The target was a bacterial protein containing a polymerase nucleotidyl transferase domain. Its binding site comprised a helix near the N terminus and nearby loops, and the binder was a nanobody.

Target sequence: MDIEQFLHEKRDDIRAVAAKHGAYNIRIFGSVVRGEAGPDSDIDFLVDAGPTTSSWFPAGLILDLEKILGRRVEIVTEKALNPYIREHVLAEVKPL

Starting nanobody: EVQLVESGGGLVQAGGSLRLSCVASGIDLSDSDLAWYRQPPGNERDWVATIFSKYTVYADSVKGRFTVSRDNAKNTLYLQMNSLEPEDTATYYCWDYSHKIWGQGTLVTVSS

Predicted starting complex, target first:
Amino acid sequence: MDIEQFLHEKRDDIRAVAAKHGAYNIRIFGSVVRGEAGPDSDIDFLVDAGPTTSSWFPAGLILDLEKILGRRVEIVTEKALNPYIREHVLAEVKPL
Amino acid sequence: EVQLVESGGGLVQAGGSLRLSCVASGIDLSDSDLAWYRQPPGNERDWVATIFSKYTVYADSVKGRFTVSRDNAKNTLYLQMNSLEPEDTATYYCWDYSHKIWGQGTLVTVSS
Repeated sequence: MDIEQFLHEKRDDIRAVAAKHGAYNIRIFGSVVRGEAGPDSDIDFLVDAGPTTSSWFPAGLILDLEKILGRRVEIVTEKALNPYIREHVLAEVKPL
Repeated sequence: EVQLVESGGGLVQAGGSLRLSCVASGIDLSDSDLAWYRQPPGNERDWVATIFSKYTVYADSVKGRFTVSRDNAKNTLYLQMNSLEPEDTATYYCWDYSHKIWGQGTLVTVSS
């Protein structure tokens, strides 16, 4: 099963964990969406912050997602995106 | 006009039950991810539960005691609260993630 299909099958679990931490509008980007992910590649998520977030957002979300997915996870909001790469990331994102 | 209106709050003794309603007008809730939040007196709003199309997720503090449901025909989100504790005292709000709007809130007071 490829990583994109795996994430699709886990999407409700990912959304549930994200909601617990205050994240929504979950999107993926990076090597996974470009078809370049290897067995050890990180999974990059772009999220929006909801009306409240957990105290250590996004650290708690990262840890919980890594438990579910068995891989390293990065979490970024649009505001936190490096301006140099922002346009590139936004052009390639896929909704979960 | 677009609005969410909560109702069903009130005073209840510990161990009791209440059912809250959140009725939408001007928008259709059937497509939305929806949540209940609560604000204890003098504190920030805390997440209580979120309902997705297939899943409902609860905060650990309410799991097993609270149940969220929706009735799309009535455009209404519900929160069934059982085994209430004084710590559940708060103003309860519904939130629509798709339309990014809050309800007005309904006060729940749980006495010892």

Numbering runs sequentially along each chain and follows no antibody scheme. The structures and all changes in binding came from computation, not from experiment.

In the starting model, the nanobody's CDR2 lay along the helix, with Y55 against target D12, F52 against R15 and V57 against A16, while framework W47 covered A19 and K20. In the loops, target Y24 met Y97 of CDR3, and target P51 was surrounded by CDR3's W95 and framework Y37 and W102. Each candidate carried mutations in the nanobody and was compared with the reference, the best design up to that point, initially the starting sequence.

The candidate with Y55F and V57Y, both in CDR2, ranked lower than the reference. Y55 had rested on target D12 and V57 on A16, but the mutant could not be placed with confidence. Either the missing hydroxyl at 55 or the much larger side chain at 57 could have been responsible.

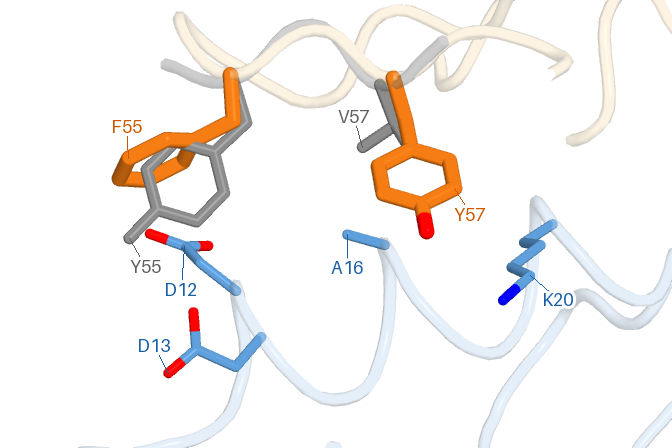
Y55F and V57Y near target D12, D13, A16 and K20, with old side chains in gray, new ones in orange and target residues in blue. Throughout, dashed lines are the polar contacts of just the one model drawn; a bond that most other predictions lack is treated as absent in the text.

F52L, in CDR2, left the ranking essentially unchanged. The phenylalanine had lain against target R15, whereas the leucine version had no reliable pose, so contacts could not explain the tie. The reference stayed as it was.

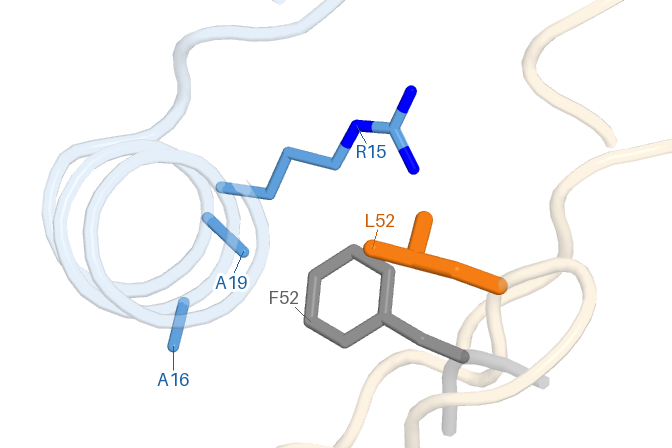
F52L beside target R15, A16 and A19.

With D33E in CDR1, predicted affinity increased. D33 had made no consistent contact, while E33, with the same charge and one more methylene, just grazed target Y24 and N25. The added reach may have helped, although such faint contacts explained little. This candidate became the reference.

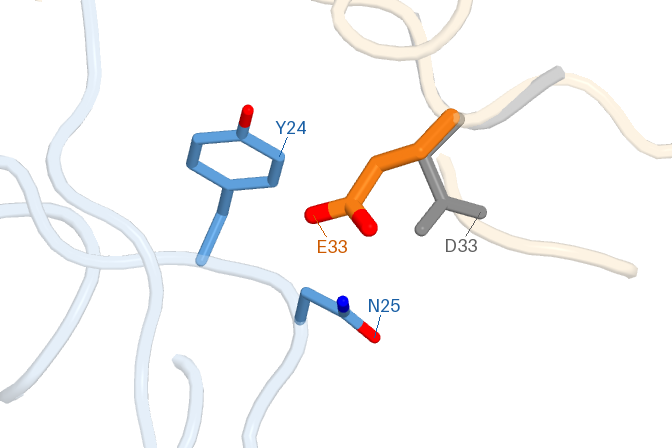
D33E near target Y24 and N25, with the old binder superposed on the new pose.

Combining F52Y in CDR2 with W95F in CDR3 made the modelled interaction weaker. F52 had contacted target R15 and W95 had contacted P51, and the new pose was uncertain. Both positions remained aromatic, so a ring alone was apparently not enough for at least one of them. Neither mutation was kept.

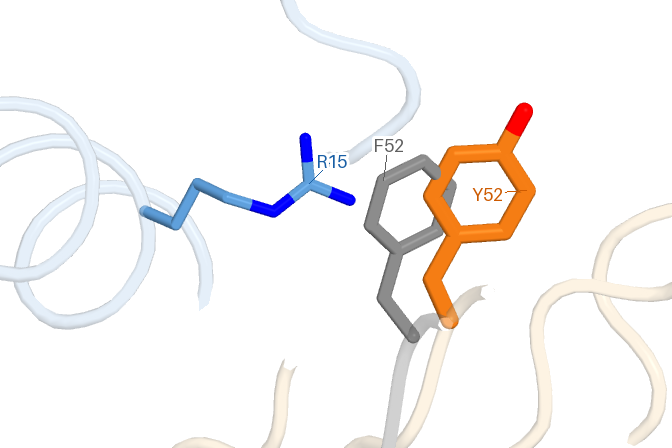
F52Y beside target R15.

V57I in CDR2 together with Y97E in CDR3 underperformed by a wide margin in silico. V57 had sat on target A16 and Y97 on Y24, but no dependable pose emerged for the pair. Replacing a ring with a carboxylate plausibly spoiled the packing on Y24, though the larger isoleucine may also have crowded the helix.

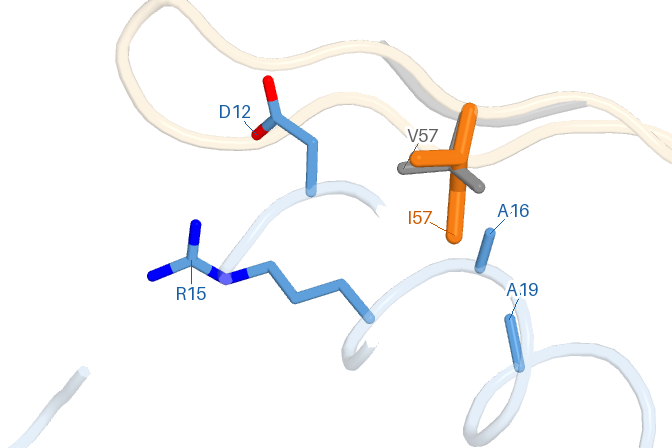
V57I near target D12, R15, A16 and A19, with the variant overlaid on the earlier pose.

The CDR2 mutation K54P was inferior by the score. K54 had no stable contact with the target, and the mutant's placement was unclear. Proline restricts the backbone and removes an amide hydrogen, so it may have distorted the loop that presents binder F52 and Y55.

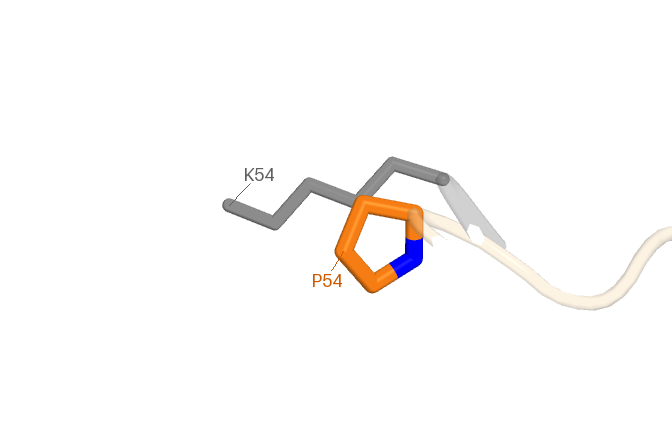
K54P overlaid on the earlier pose, with no target residue close enough to be drawn.

F52L, now on the reference containing E33, ranked lower. The ring had again been against target R15, and the leucine mutant again lacked a trustworthy pose. A flat aromatic face may suit the long arginine side chain better, but the earlier tie suggested that any advantage depended on the rest of the design.

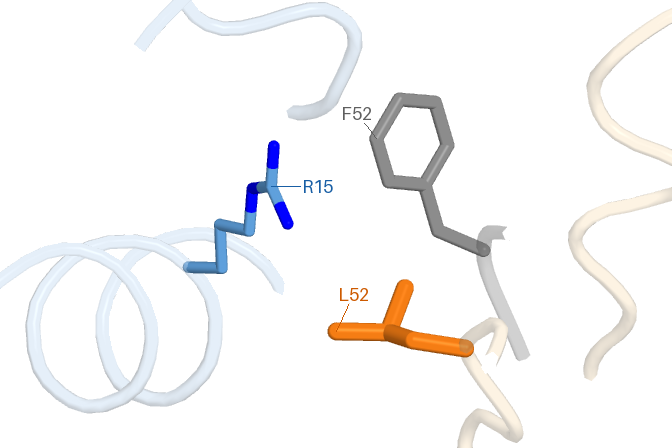
F52L next to target R15.

The modelled interaction got stronger with Y55R in CDR2 and Y97I in CDR3. Where Y55 had simply leaned on target D12, R55 formed a hydrogen bond to the D12 backbone and a salt bridge with D13. I97 maintained the contact with target Y24, which binder W95 now also reached. A long, positively charged side chain is a natural partner for this acidic end of the helix, but the gain could not be divided between the mutations. Both entered the reference.

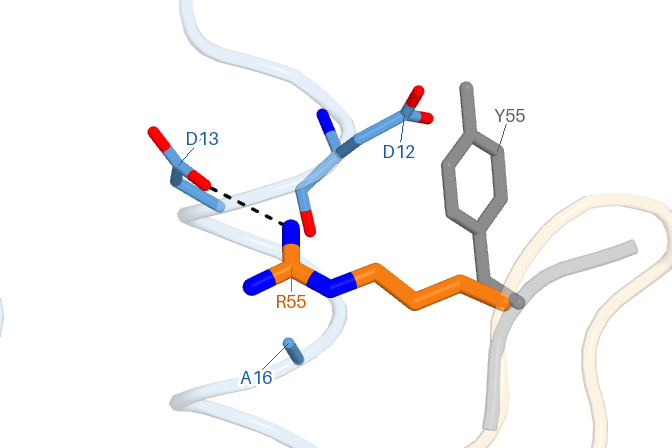
Y55R near target D12, D13 and A16, with the old binder superposed on the new pose.

Predicted affinity decreased sharply with F52N. In the reference, F52 touched target R15 and A19, while the asparagine variant gave no convincing pose. A short polar amide probably could not replace the ring's broad nonpolar surface.

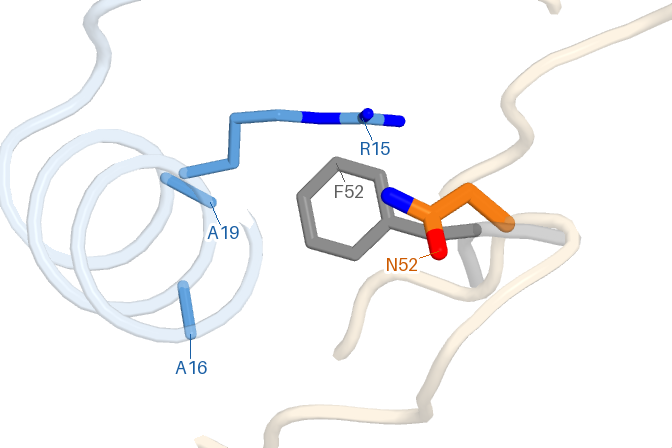
F52N near target R15, A16 and A19, with the variant overlaid on the earlier pose.

I97F outperformed the reference by a large margin in silico. Both side chains lay against target Y24, but phenylalanine offers a flat ring that probably fitted the tyrosine better than branched isoleucine did. The surroundings shifted too, as binder W95 lost its contact with Y24 and binder Y37 gained one with target T52. F97 joined E33 and R55 in the new reference.

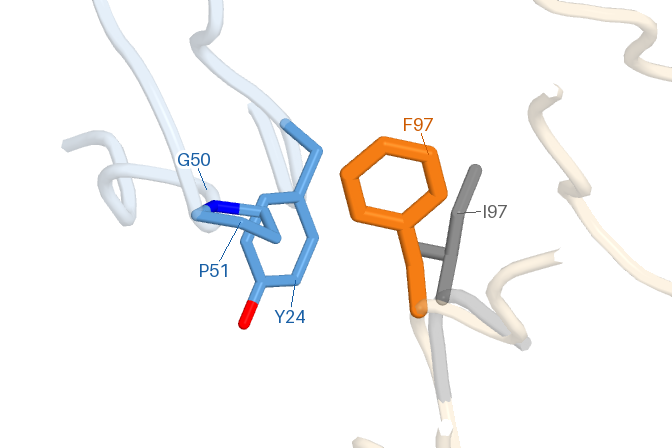
I97F beside target Y24, G50 and P51.

The V57T candidate ranked far lower. V57 had by then been in contact with target A16, A19 and K20, and the mutant's binding mode was unresolved. Threonine has nearly the shape of valine but swaps a methyl for a hydroxyl, which suggested that this alanine-rich patch favored a nonpolar partner.

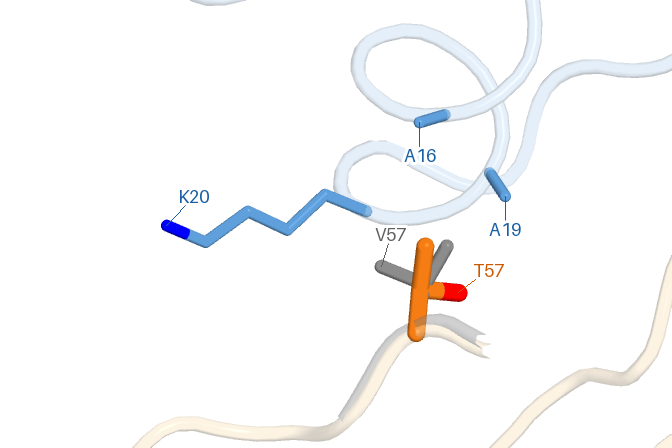
V57T near target A16, A19 and K20, with the variant overlaid on the earlier pose.

F52D made the modelled interaction much weaker. The reference's F52 spanned target D12, R15 and A16, and the aspartate version could not be positioned reliably. A carboxylate might in principle pair with R15, but here it would have given up the ring's packing and brought a negative charge close to D12.

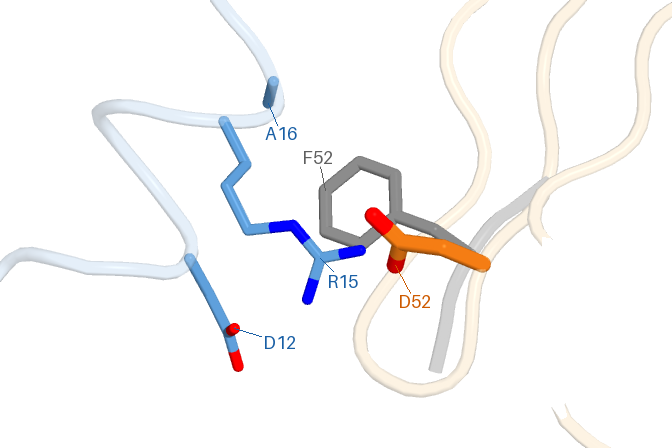
F52D near target D12, R15 and A16, with the variant overlaid on the earlier pose.

F52I was greatly inferior by the score. Of the ring's contacts with target D12, R15 and A16, isoleucine retained only R15. A salt bridge that the reference made between binder E33 and target R15 also disappeared. Hydrophobicity alone therefore seemed insufficient, and the ring may have helped hold R15 where E33 could reach it.

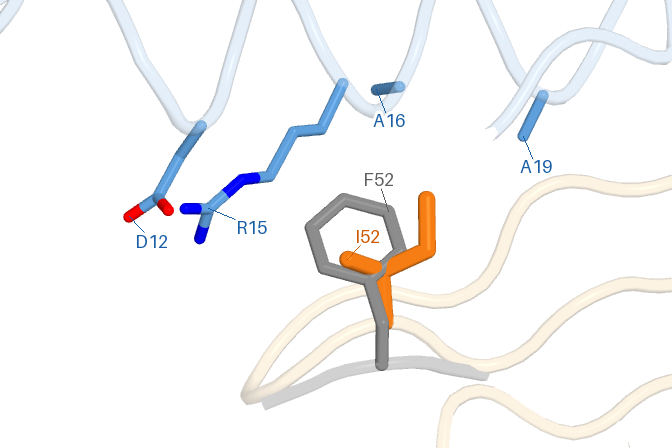
F52I beside target D12, R15, A16 and A19.

For F52N paired with V57Y, predicted affinity dropped steeply. Between them, the original residues had covered target D12, R15, A16, A19 and K20, and the double mutant had no well-defined pose. F52N alone had already been very costly in an earlier reference, so the contribution of the tyrosine remained unknown.

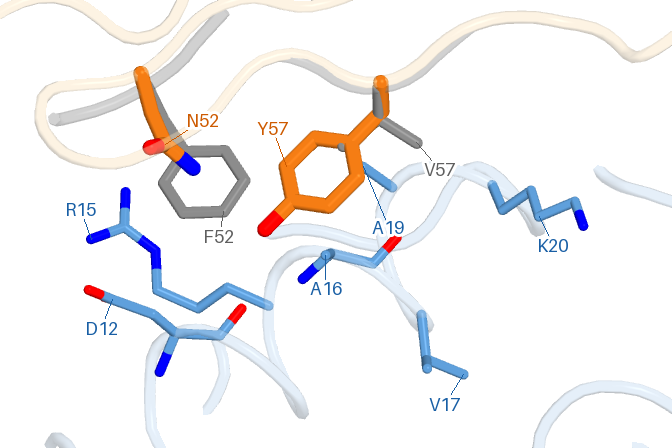
V57Y and F52N near target D12, R15, A16, V17, A19 and K20, with the variant overlaid on the earlier pose.

The candidate carrying T50Y in CDR2 and F97L in CDR3 underperformed badly in silico. Binder T50 had touched target A19 and F97 had touched Y24, but the mutant's pose was too uncertain to read. Tyrosine may have been too bulky against the helix, and leucine removed the ring facing Y24. Their effects could not be separated.

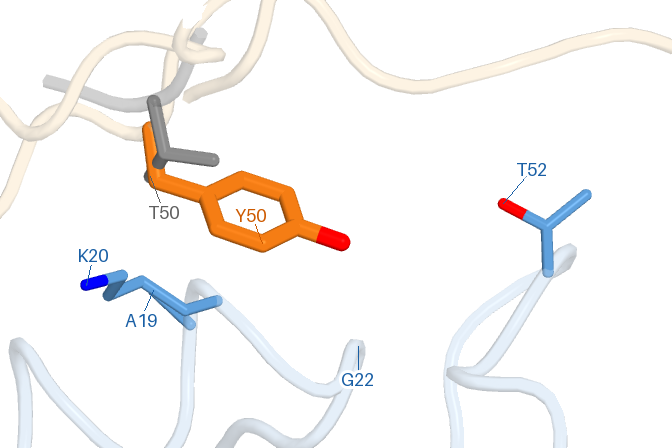
T50Y near target A19, K20, G22 and T52.

W95S with F97L, both in CDR3, ranked far below the reference. Serine lost the tryptophan's contact with target P51, while L97 still met Y24. The salt bridge from binder E33 to target R15 and the contact of binder Y37 with target T52 were also lost. A new salt bridge between binder K100 and target D48 did not compensate. Removing two rings probably loosened the fit around the loops, although neither mutation was tried alone.

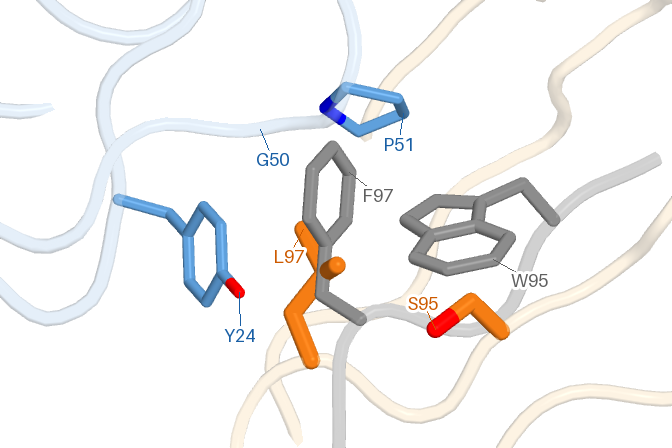
F97L and W95S near target Y24, G50 and P51.

The best design overall was the one obtained with I97F. It differed from the start by D33E, Y55R and Y97F, ranked far higher, and had a confidently predicted interface.

Final nanobody: EVQLVESGGGLVQAGGSLRLSCVASGIDLSDSELAWYRQPPGNERDWVATIFSKRTVYADSVKGRFTVSRDNAKNTLYLQMNSLEPEDTATYYCWDFSHKIWGQGTLVTVSS

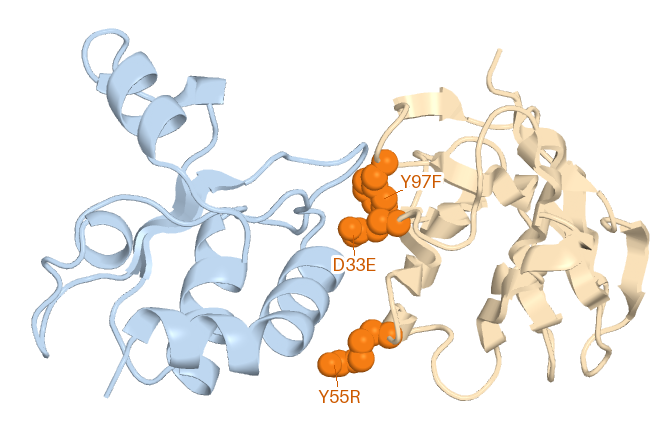
The final complex, with the target in pale blue, the binder in pale orange and the side chains that differ from the start as orange spheres.

Along the target's helix, the predictions favored nonpolar packing flanked by complementary charges. Binder F52 covered D12, R15 and A16, and no replacement improved on it. Valine suited binder position 57, over A16, A19 and K20, with T50 and W47 alongside. Binder E33 paired with target R15 and binder R55 with target D13, though the arginine's benefit was never isolated.

At the target's loops, the predictions favored aromatic side chains. Phenylalanine at binder position 97 was much preferred to isoleucine against Y24, while W95, Y37 and W102 enclosed P51, the last two without being varied. The clearest things to avoid were small polar, acidic or branched aliphatic residues at binder position 52, polar threonine at 57 and proline at 54. Extra bulk at 50 or 57 and the loss of tryptophan at 95 also looked unfavorable, but only on the evidence of paired mutations.